# Fitting an antibody to a secreted protein

This site poses a mixed chemical problem: a binder must cover greasy leucine and phenylalanine side chains, accommodate a charged arginine, and find partners for exposed backbone. The target is a secreted protein, or possibly one domain of it, and the binder is an antibody Fv.

Target sequence: MTEDGVPGVGVAVHDSGSGRVGLVASHRSPHVLLRPLDGGREWEADPGHLRPLSRAEFLSAQLAEVNARSRHPRPC

Starting design: VH: EVQLVESGGGLVQPGGSLRLSCAASGFTFSSYDMSWVRQAPGKGLEWVANIDSSGSHIYYLDSLKGRFTISRDNAKNSLYLQMNSLRAEDTAVYYCARANKHLSWVFDPWGQGTLVTVSS VL: DIQMTQSPSSLSASVGDRVTITCRASQGILSVLAWYQQKPGKAPKLLLYAASNLQSGVPSRFSGSGSGTDFTLTISSLQPEDFATYYCQQSYSSTITFGQGTKVEIK

Here is the predicted structure of the unmutated complex.
Amino acid sequence: MTEDGVPGVGVAVHDSGSGRVGLVASHRSPHVLLRPLDGGREWEADPGHLRPLSRAEFLSAQLAEVNARSRHPRPC
Amino acid sequence: EVQLVESGGGLVQPGGSLRLSCAASGFTFSSYDMSWVRQAPGKGLEWVANIDSSGSHIYYLDSLKGRFTISRDNAKNSLYLQMNSLRAEDTAVYYCARANKHLSWVFDPWGQGTLVTVSS
Amino acid sequence: DIQMTQSPSSLSASVGDRVTITCRASQGILSVLAWYQQKPGKAPKLLLYAASNLQSGVPSRFSGSGSGTDFTLTISSLQPEDFATYYCQQSYSSTITFGQGTKVEIK
């Protein structure tokens, strides 16, 4: 995989290392900082573990987050 | 060179139908989502519909559901828009646009557009 | 649907001026926002994606910022070829929407 394959800032990805979906917040070599869809705390990820989401996957992940918050409300 | 070329626009009476085509070249068409975006004369941009790379997921502007159908033929590198029950407010330049998940589904490139005029 | 509201609707500026155009989303869209330039009689051209990323071949005088609901496109030193209408666009929701456009006129 080339460095050109690293998803750009703002791209929606699945991180296989954490099993989470997020948006690329910044590139901090050798890692990538990801932002969760719920707006919570960013986390560091290995660029080699990132896969850009399809549109359907991205929309599905948004719906899943809304449903989880409705069933199990979390503190801010 | 990445190119998108629309065709099929023209003059049609209200209640009529048209089928627009978009021929794609210079990229792996089957790997990209595609959209139609329209622009009425002197007005802004209005998204019409999006179709996923495989054709499995289709999204429309709500007001156009039932009248417009987006489709694709990945073997022919072609995108289509079937427009039925046309009205005067459908008069616009219709653009074919490629959406890229690596760019957060923004449109790049756009075709040159094809004019649809719905008039008595 | 997510409404995108641009401000101002039009402006006039001189060559060399710093120009700022704003775009406000009716709800949070994270950073899933693009900016386009359209010249008369032409198709739109992508300037920025994901709020702040400059598309290849776009002059560095164009920049973008913002996340959530408030976004800004800046032209640091306006050039004669920058006469155009500018649109923001969100791809966050299944219904993609554009701002109403900002027309930039060169004095």
């Amino acid at each position: 995989m080339t460095e050109d394959g690293v998803p750009g800032v703002g791209v929606a990805v699945h991180d296989s290392g954490s099993g989470r979906v997020g948006l690329v917040a910044s590139h901090r070599s050798p890692h990538v900082l990801l932002r969760p869809l719920d707006g919570g705390r960013e986390w560091e990820a290995d660029p080699g573990h990132l896969r850009p989401l399809s549109r359907a996957e991205f929309l599905s992940a948004q719906l899943a987050e809304v449903n989880a918050r409705s069933r199990h409300p979390r503190p801010c | 060179e990445v190119q998108l070329v629309e065709s099929g626009g023209g003059l049609v009476q209200p209640g009529g139908s048209l089928r627009l085509s978009c021929a794609a070249s210079g990229f792996t068409f089957s790997s990209y989502d595609m959209s139609w975006v329209r622009q009425a004369p002197g007005k802004g941009l209005e998204w019409v519909a999006n179709i996923d790379s495989s054709g499995s997921h289709i999204y429309y502007l709500d007001s156009l559901k039932g009248r417009f159908t987006i489709s694709r033929d990945n073997a022919k590198n072609s995108l289509y828009l079937q427009m039925n029950s046309l009205r005067a407010e459908d008069t616009a330049v219709y653009y074919c646009a490629r959406a890229n998940k690596h760019l957060s589904w923004v449109f790049d490139p756009w075709g040159q557009g094809t004019l649809v005029t719905v008039s008595s | 649907d997510i409404q995108m509201t641009q401000s101002p609707s039009s402006l006039s500026a001189s060559v060399g001026d710093r120009v700022t155009i704003t775009c406000r989303a009716s709800q949070g869209i994270l950073s899933v926002l693009a900016w386009y330039q359209q010249k008369p009689g032409k198709a739109p051209k992508l300037l920025l994606y994901a709020a702040s990323n400059l598309q290849s071949g776009v002059p560095s005088r164009f920049s973008g910022s913002g996340s959530g609901t408030d976004f800004t496109l800046t032209i640091s030193s306006l050039q004669p070829e920058d006469f155009a209408t500018y649109y923001c666009q969100q791809s966050y929701s299944s219904t993609i929407t554009f701002g109403q456009g900002t027309k930039v006129e060169i004095k």

All structures are modeled, and every verdict on binding is a prediction drawn from scoring the modeled interface. Numbering is sequential along each chain. Antibody residues are marked heavy-chain or light-chain, and unmarked residues belong to the target. Each round changes the parent, the best design so far.

## Round 1

Problem: What does heavy-chain K101P, in CDR-H3, do?

Solution: Predicted affinity decreases sharply. The lysine rests against target Pro52, whereas the variant cannot be placed reliably. Proline may restrict the loop unhelpfully in this sequence background.

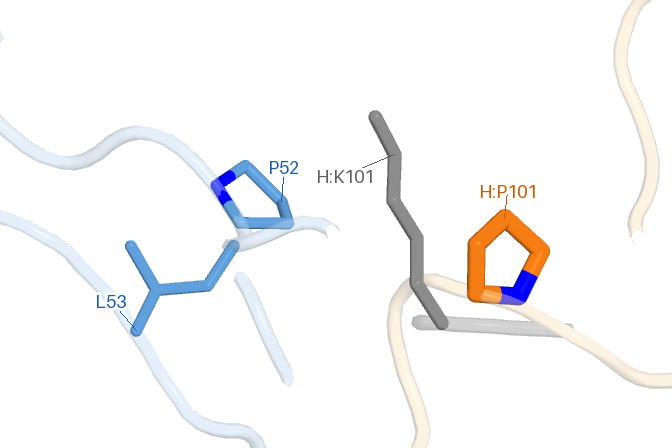
Heavy-chain K101P is overlaid on the parent's pose, with the old side chain gray, the new orange, and target Pro52 and Leu53 blue. Here and below, any dashes link polar atoms that lie close in one sampled model; a bond that most other predictions lack is treated as absent in the text.

## Round 2

Problem: How does heavy-chain A99D, in CDR-H3, fare?

Solution: It is predicted to be advantageous and is carried forward. Neither side chain holds a steady target contact, though aspartate may complement nearby Arg55. Heavy-chain Trp105 gains packing against Ala12 and Leu53 and a hydrogen bond to the Leu53 backbone, while heavy-chain Ser104 loses its bond to Gly10.

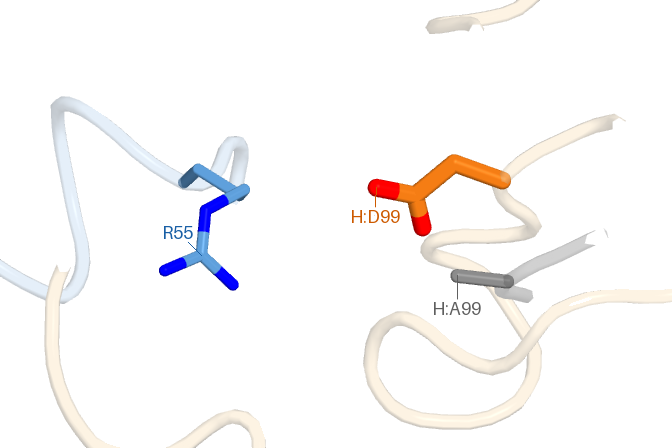
Heavy-chain A99D is shown with target Arg55.

## Round 3

Problem: What follows from light-chain L30F in CDR-L1 with S93H and S94G in CDR-L3?

Solution: Predicted binding is greatly reduced. Phenylalanine keeps Leu23 and adds Arg35. The backbone hydrogen bond to Arg55 moves from light-chain position 93 to 94, histidine only grazes the target, and glycine gives up Leu59. No single change can be blamed.

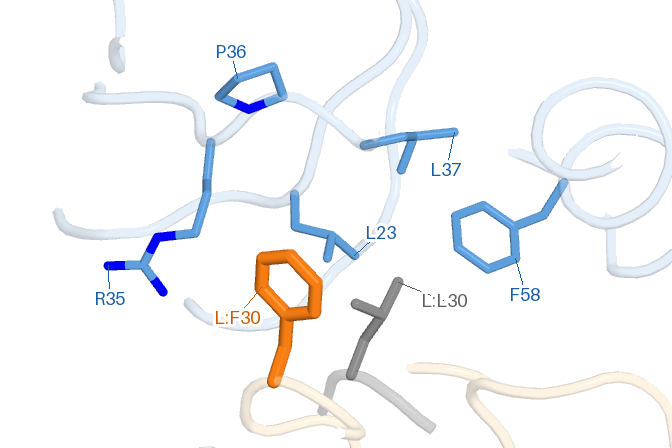
Light-chain L30F appears with target Leu23, Arg35 and Phe58.

## Round 4

Problem: How do light-chain S91T and Y92N affect binding?

Solution: The pair is computed to be strongly unfavorable. Threonine retains the backbone bond to Arg55, and asparagine, like tyrosine, meets Phe58 and Gln62. Contacts with Pro52, Val11 and Leu59 disappear elsewhere, so losing the ring or adding a branch may shift the fit.

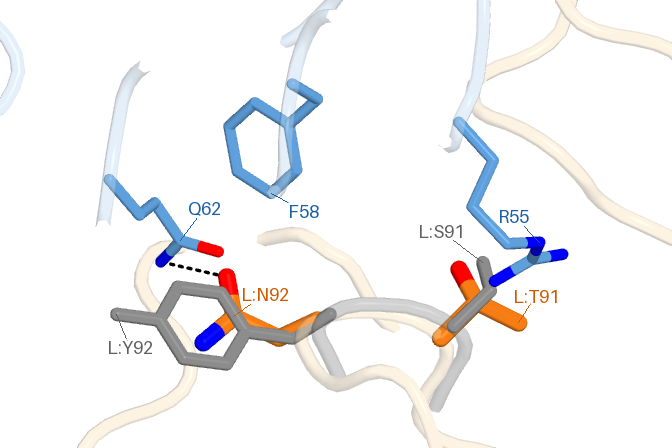
Light-chain S91T and Y92N face target Arg55, Phe58 and Gln62.

## Round 5

Problem: What happens with a smaller CDR-H3 ring, heavy-chain W105F?

Solution: Predicted binding is essentially unchanged, and the parent stays. Phenylalanine still covers Leu53, Ser54, Arg55 and Phe58, but loses Ala12 and the Leu53 hydrogen bond. A new salt bridge between heavy-chain Asp99 and target Arg55 may compensate.

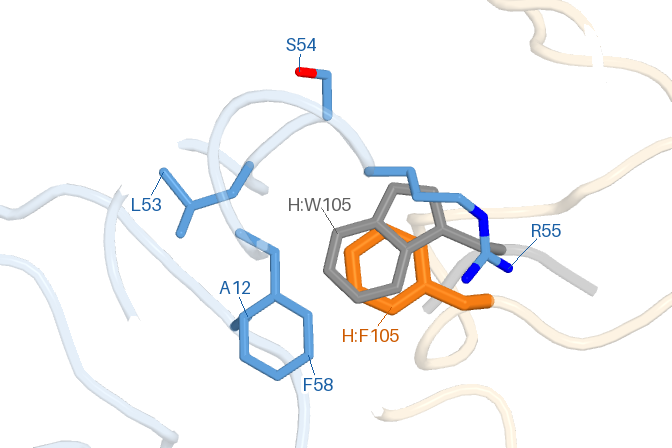
Heavy-chain W105F sits among target Ala12, Leu53, Arg55 and Phe58.

## Round 6

Problem: How do light-chain A50F, in CDR-L2, and S94Q compare with the parent?

Solution: The variant is inferior by the score. Phenylalanine keeps Gly10 and trades Val11 for Val9 and Leu23, while glutamine preserves the Leu59 contact. CDR-H3 loses packing against Met1 and Pro52, suggesting that added bulk displaces the antibody.

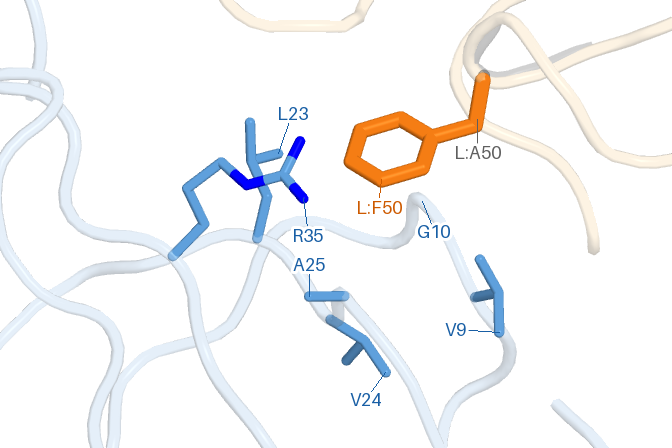
Light-chain A50F appears near target Val9, Gly10 and Leu23, with the parent overlaid on the new pose.

## Round 7

Problem: What is the effect of light-chain S91P?

Solution: It is predicted to be tolerated, without replacing the parent. The hydrogen bond to Arg55 survives, plausibly because it uses a backbone carbonyl, which proline also offers.

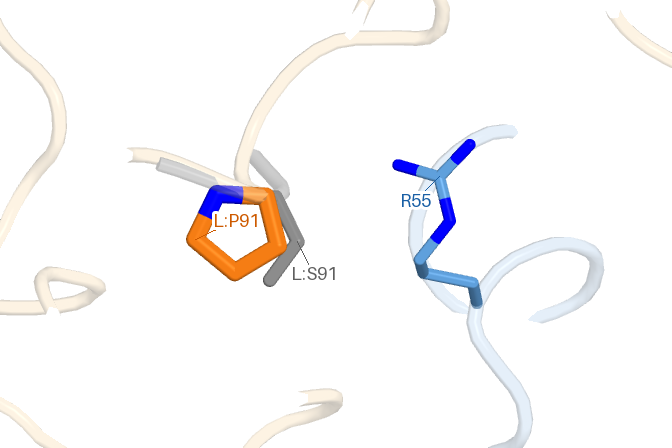
Light-chain S91P is drawn beside target Arg55.

## Round 8

Problem: What comes of light-chain N53Y, in CDR-L2, together with S91D?

Solution: They are predicted to be severely damaging. In the parent, the asparagine touches Gly8 and bonds to the Val9 backbone, while the serine's backbone bonds to Arg55. The variant has no dependable pose, so contacts cannot identify the cause.

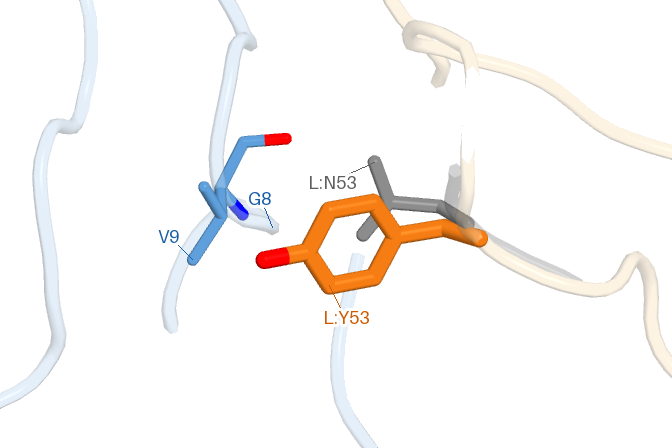
Light-chain N53Y is overlaid on the parent's pose beside target Gly8 and Val9.

## Round 9

Problem: How does light-chain A50I fare alone?

Solution: Predicted affinity decreases steeply. Isoleucine keeps Gly10 but loses Val11, and hydrogen bonds from heavy-chain Trp105 to Leu53 and light-chain Ser31 to Gly10 vanish. A branched side chain probably needs more room than this surface allows.

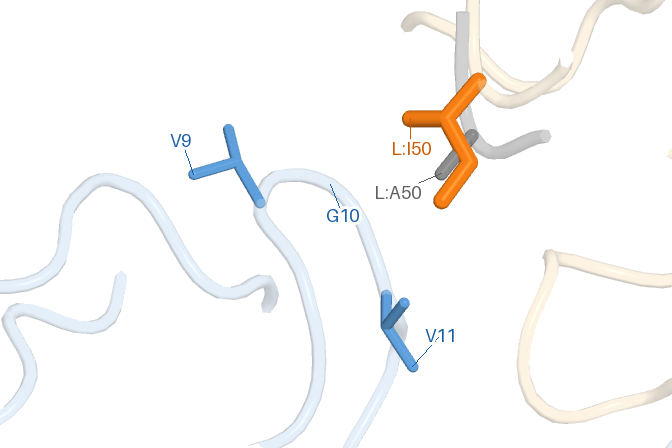
Light-chain A50I lies beside target Val9, Gly10 and Val11.

## Round 10

Problem: What do light-chain N53G and S91R do together?

Solution: The variant is far inferior by the score, and its placement is uncertain. Glycine removes the amide that serves the Val9 backbone, and arginine could repel Arg55, but neither explanation is tested separately.

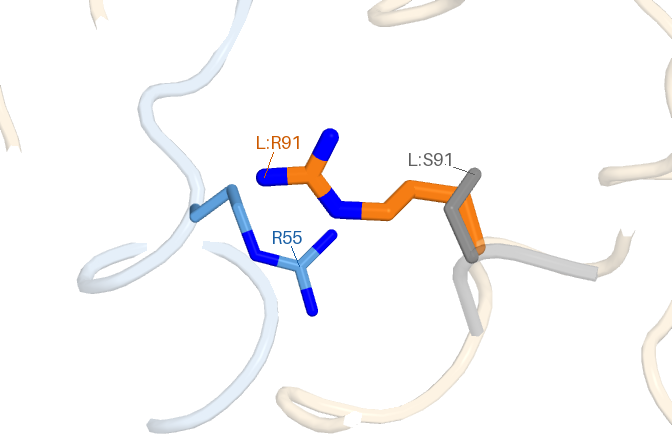
Light-chain S91R is overlaid on the parent's pose near target Arg55.

## Round 11

Problem: What results from heavy-chain K101P with V106A, both in CDR-H3?

Solution: Predicted binding is improved, and both changes enter the parent. Lysine's packing against Pro52 gives way to glancing contacts, and heavy-chain position 106 has no steady contact before or after. Light-chain Leu30 gains Phe58. Unlike in round 1, proline has heavy-chain Asp99 and Ala106 alongside it, which may help the loop accommodate it.

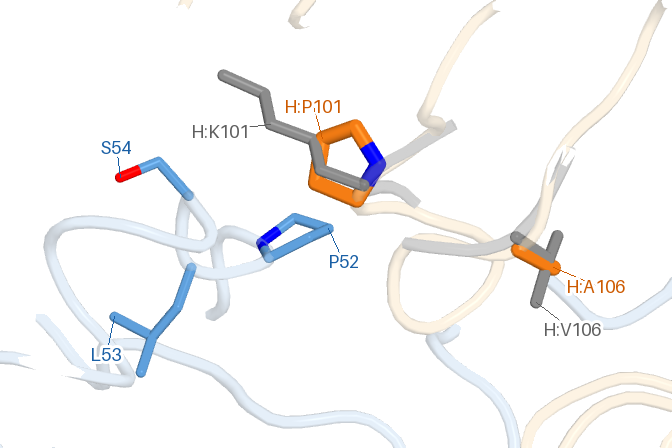
Heavy-chain K101P and V106A appear with target Pro52, Leu53 and Ser54.

## Round 12

Problem: What does heavy-chain S53P, in CDR-H2, do?

Solution: Predicted affinity stays about level, so the parent stands. Neither serine nor proline steadily touches the target here.

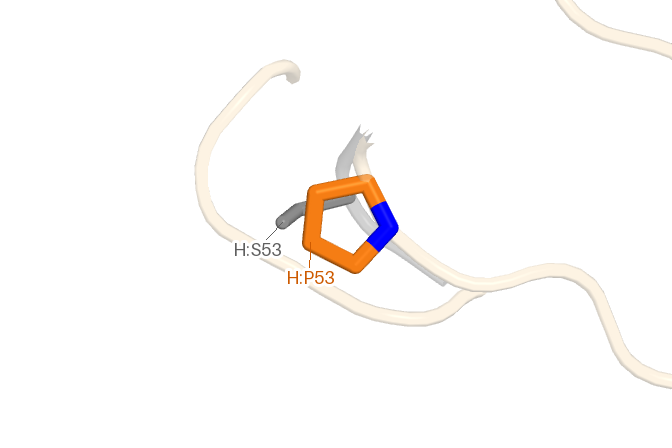
Heavy-chain S53P is shown with no target residue close enough to draw.

## Round 13

Problem: How do heavy-chain S53P and A106V fare with light-chain S94A?

Solution: The combination is computed to be unfavorable. The new alanine keeps the backbone bond to Arg55 and adds Leu59, but light-chain Leu30 loses Phe58. Neither heavy-chain position steadily contacts the target. Restoring valine beside a proline-bearing CDR-H3 may matter, though it is not isolated.

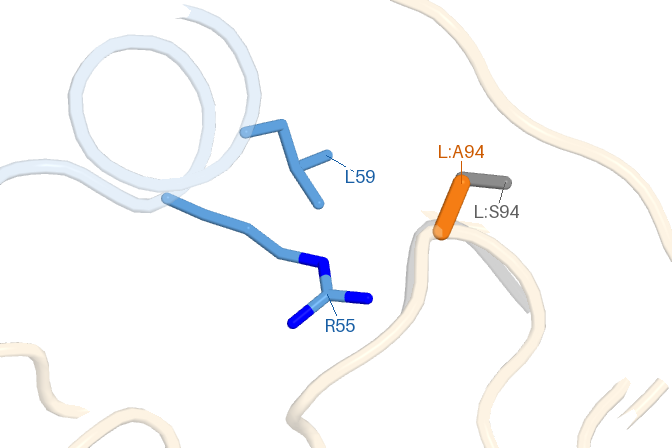
Light-chain S94A is shown with target Arg55 and Leu59.

## Round 14

Problem: What follows from heavy-chain N50H, in CDR-H2, with light-chain Y49G and Y92R?

Solution: Predicted binding is reduced. Histidine packs more fully against Arg55, and arginine retains Phe58 and Gln62. However, glycine loses the framework tyrosine's hydrogen bond to the Met1 backbone. Removing either tyrosine could contribute.

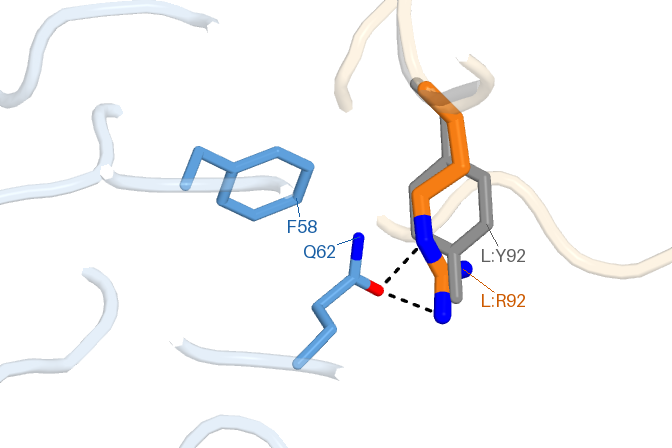
Light-chain Y92R faces target Phe58 and Gln62.

## Round 15

Problem: What is the effect of heavy-chain H102M, in CDR-H3, with light-chain Y92L?

Solution: Predicted affinity decreases. Methionine keeps Met1 and Pro52 and also reaches Gly5, Val6 and Pro7. Leucine holds Phe58 but drops Gln62, and light-chain Leu30 loses Leu23 and Phe58. The added loop contacts apparently do not repay these losses.

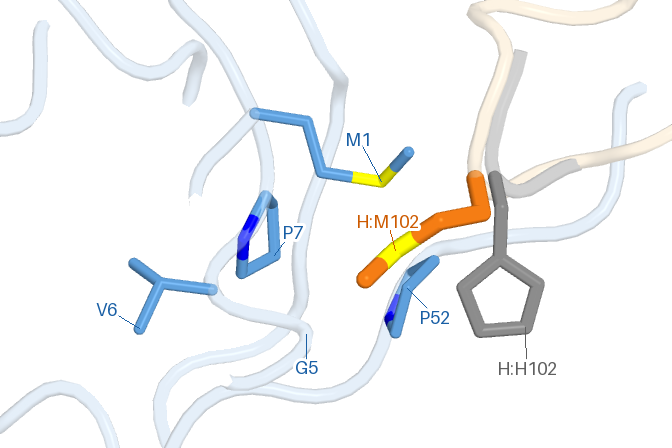
Heavy-chain H102M appears with target Met1, Gly5, Val6, Pro7 and Pro52.

## Round 16

Problem: How do heavy-chain S104N, in CDR-H3, and light-chain I96Y, in CDR-L3, fare?

Solution: They are predicted to be tolerated but are not kept. Asparagine bonds to the Gly10 and Ala12 backbone, which serine only brushes, and tyrosine adds a hydrogen bond to the packing against Arg55. CDR-H2 loses Ala56 and Leu59, perhaps cancelling the gains.

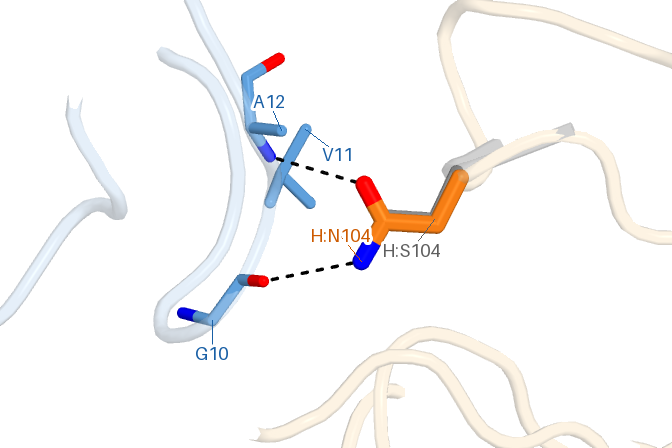
Heavy-chain S104N lies along target Gly10, Val11 and Ala12.

## Round 17

Problem: What comes of heavy-chain S53P, G55S and W105Y?

Solution: Predicted affinity increases, and all three are carried forward. Tyrosine keeps the Leu53 hydrogen bond and covers Ser54, Arg55 and Phe58, though packing against Ala12 and Leu53 is lost. The CDR-H2 changes make no steady contact. A compact ring that donates a hydrogen bond may suit this spot, but the gain belongs to the combination.

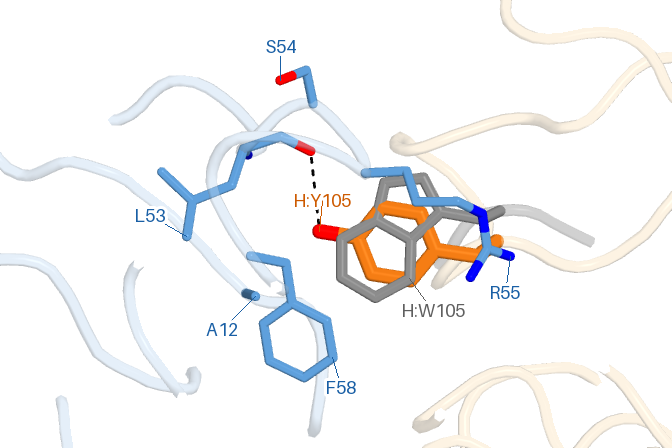
Heavy-chain W105Y sits among target Leu53, Ser54, Arg55 and Phe58.

## Round 18

Problem: What does light-chain L30F do alone?

Solution: Predicted binding is about unchanged, and the parent is retained. Phenylalanine keeps Leu23 and exchanges Phe58 for Leu37, apparently an even hydrophobic trade.

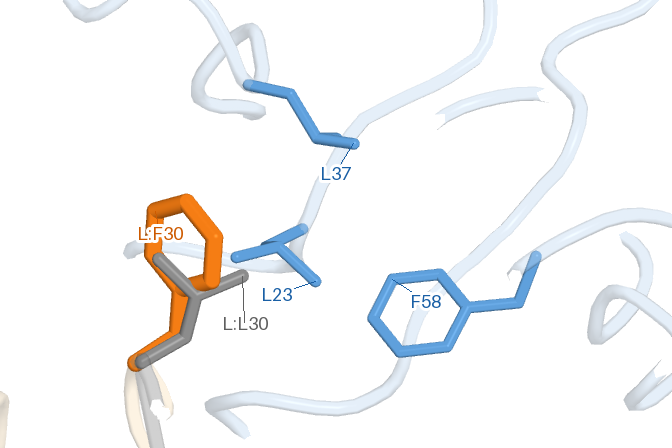
Light-chain L30F appears with target Leu23, Leu37 and Phe58.

## What the target wants

The best design, from round 17, is far superior to the start by the score. It carries heavy-chain S53P, G55S, A99D, K101P, W105Y and V106A, with the light chain unchanged.

Final design: VH: EVQLVESGGGLVQPGGSLRLSCAASGFTFSSYDMSWVRQAPGKGLEWVANIDPSSSHIYYLDSLKGRFTISRDNAKNSLYLQMNSLRAEDTAVYYCARDNPHLSYAFDPWGQGTLVTVSS VL: DIQMTQSPSSLSASVGDRVTITCRASQGILSVLAWYQQKPGKAPKLLLYAASNLQSGVPSRFSGSGSGTDFTLTISSLQPEDFATYYCQQSYSSTITFGQGTKVEIK

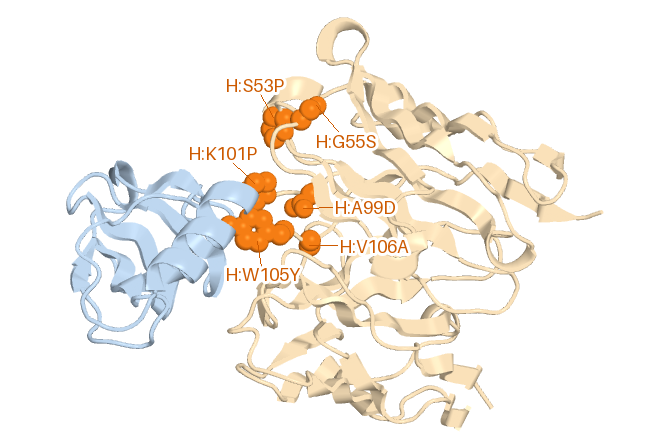
The final complex shows the target in pale blue, the binder in pale orange, and changed side chains as orange spheres.

The predictions favor surrounding target Arg55 with an acid at heavy-chain 99, an aromatic ring at heavy-chain 105, backbone at light-chain 91 and packing from light-chain 96. The same ring covers Phe58, helped by light-chain Leu30, Val32 and Tyr92, while heavy-chain His57 and Tyr59 meet Ala56 and Leu59. Along the target's N-terminal stretch, they favor a small light-chain Ala50 against Gly10 and hydrogen-bond partners for exposed backbone: light-chain Asn53 for Val9, and light-chain Tyr49 and heavy-chain His102 for Met1.

The predictions argue against bulk at light-chain 50. Variants that replace light-chain Tyr92 or Asn53, or put charge at light-chain 91, also fall behind, though always alongside other changes. Extra contacts alone do not ensure better predicted binding, and proline at heavy-chain 101 is favored only in designs that also carry heavy-chain Asp99 and Ala106.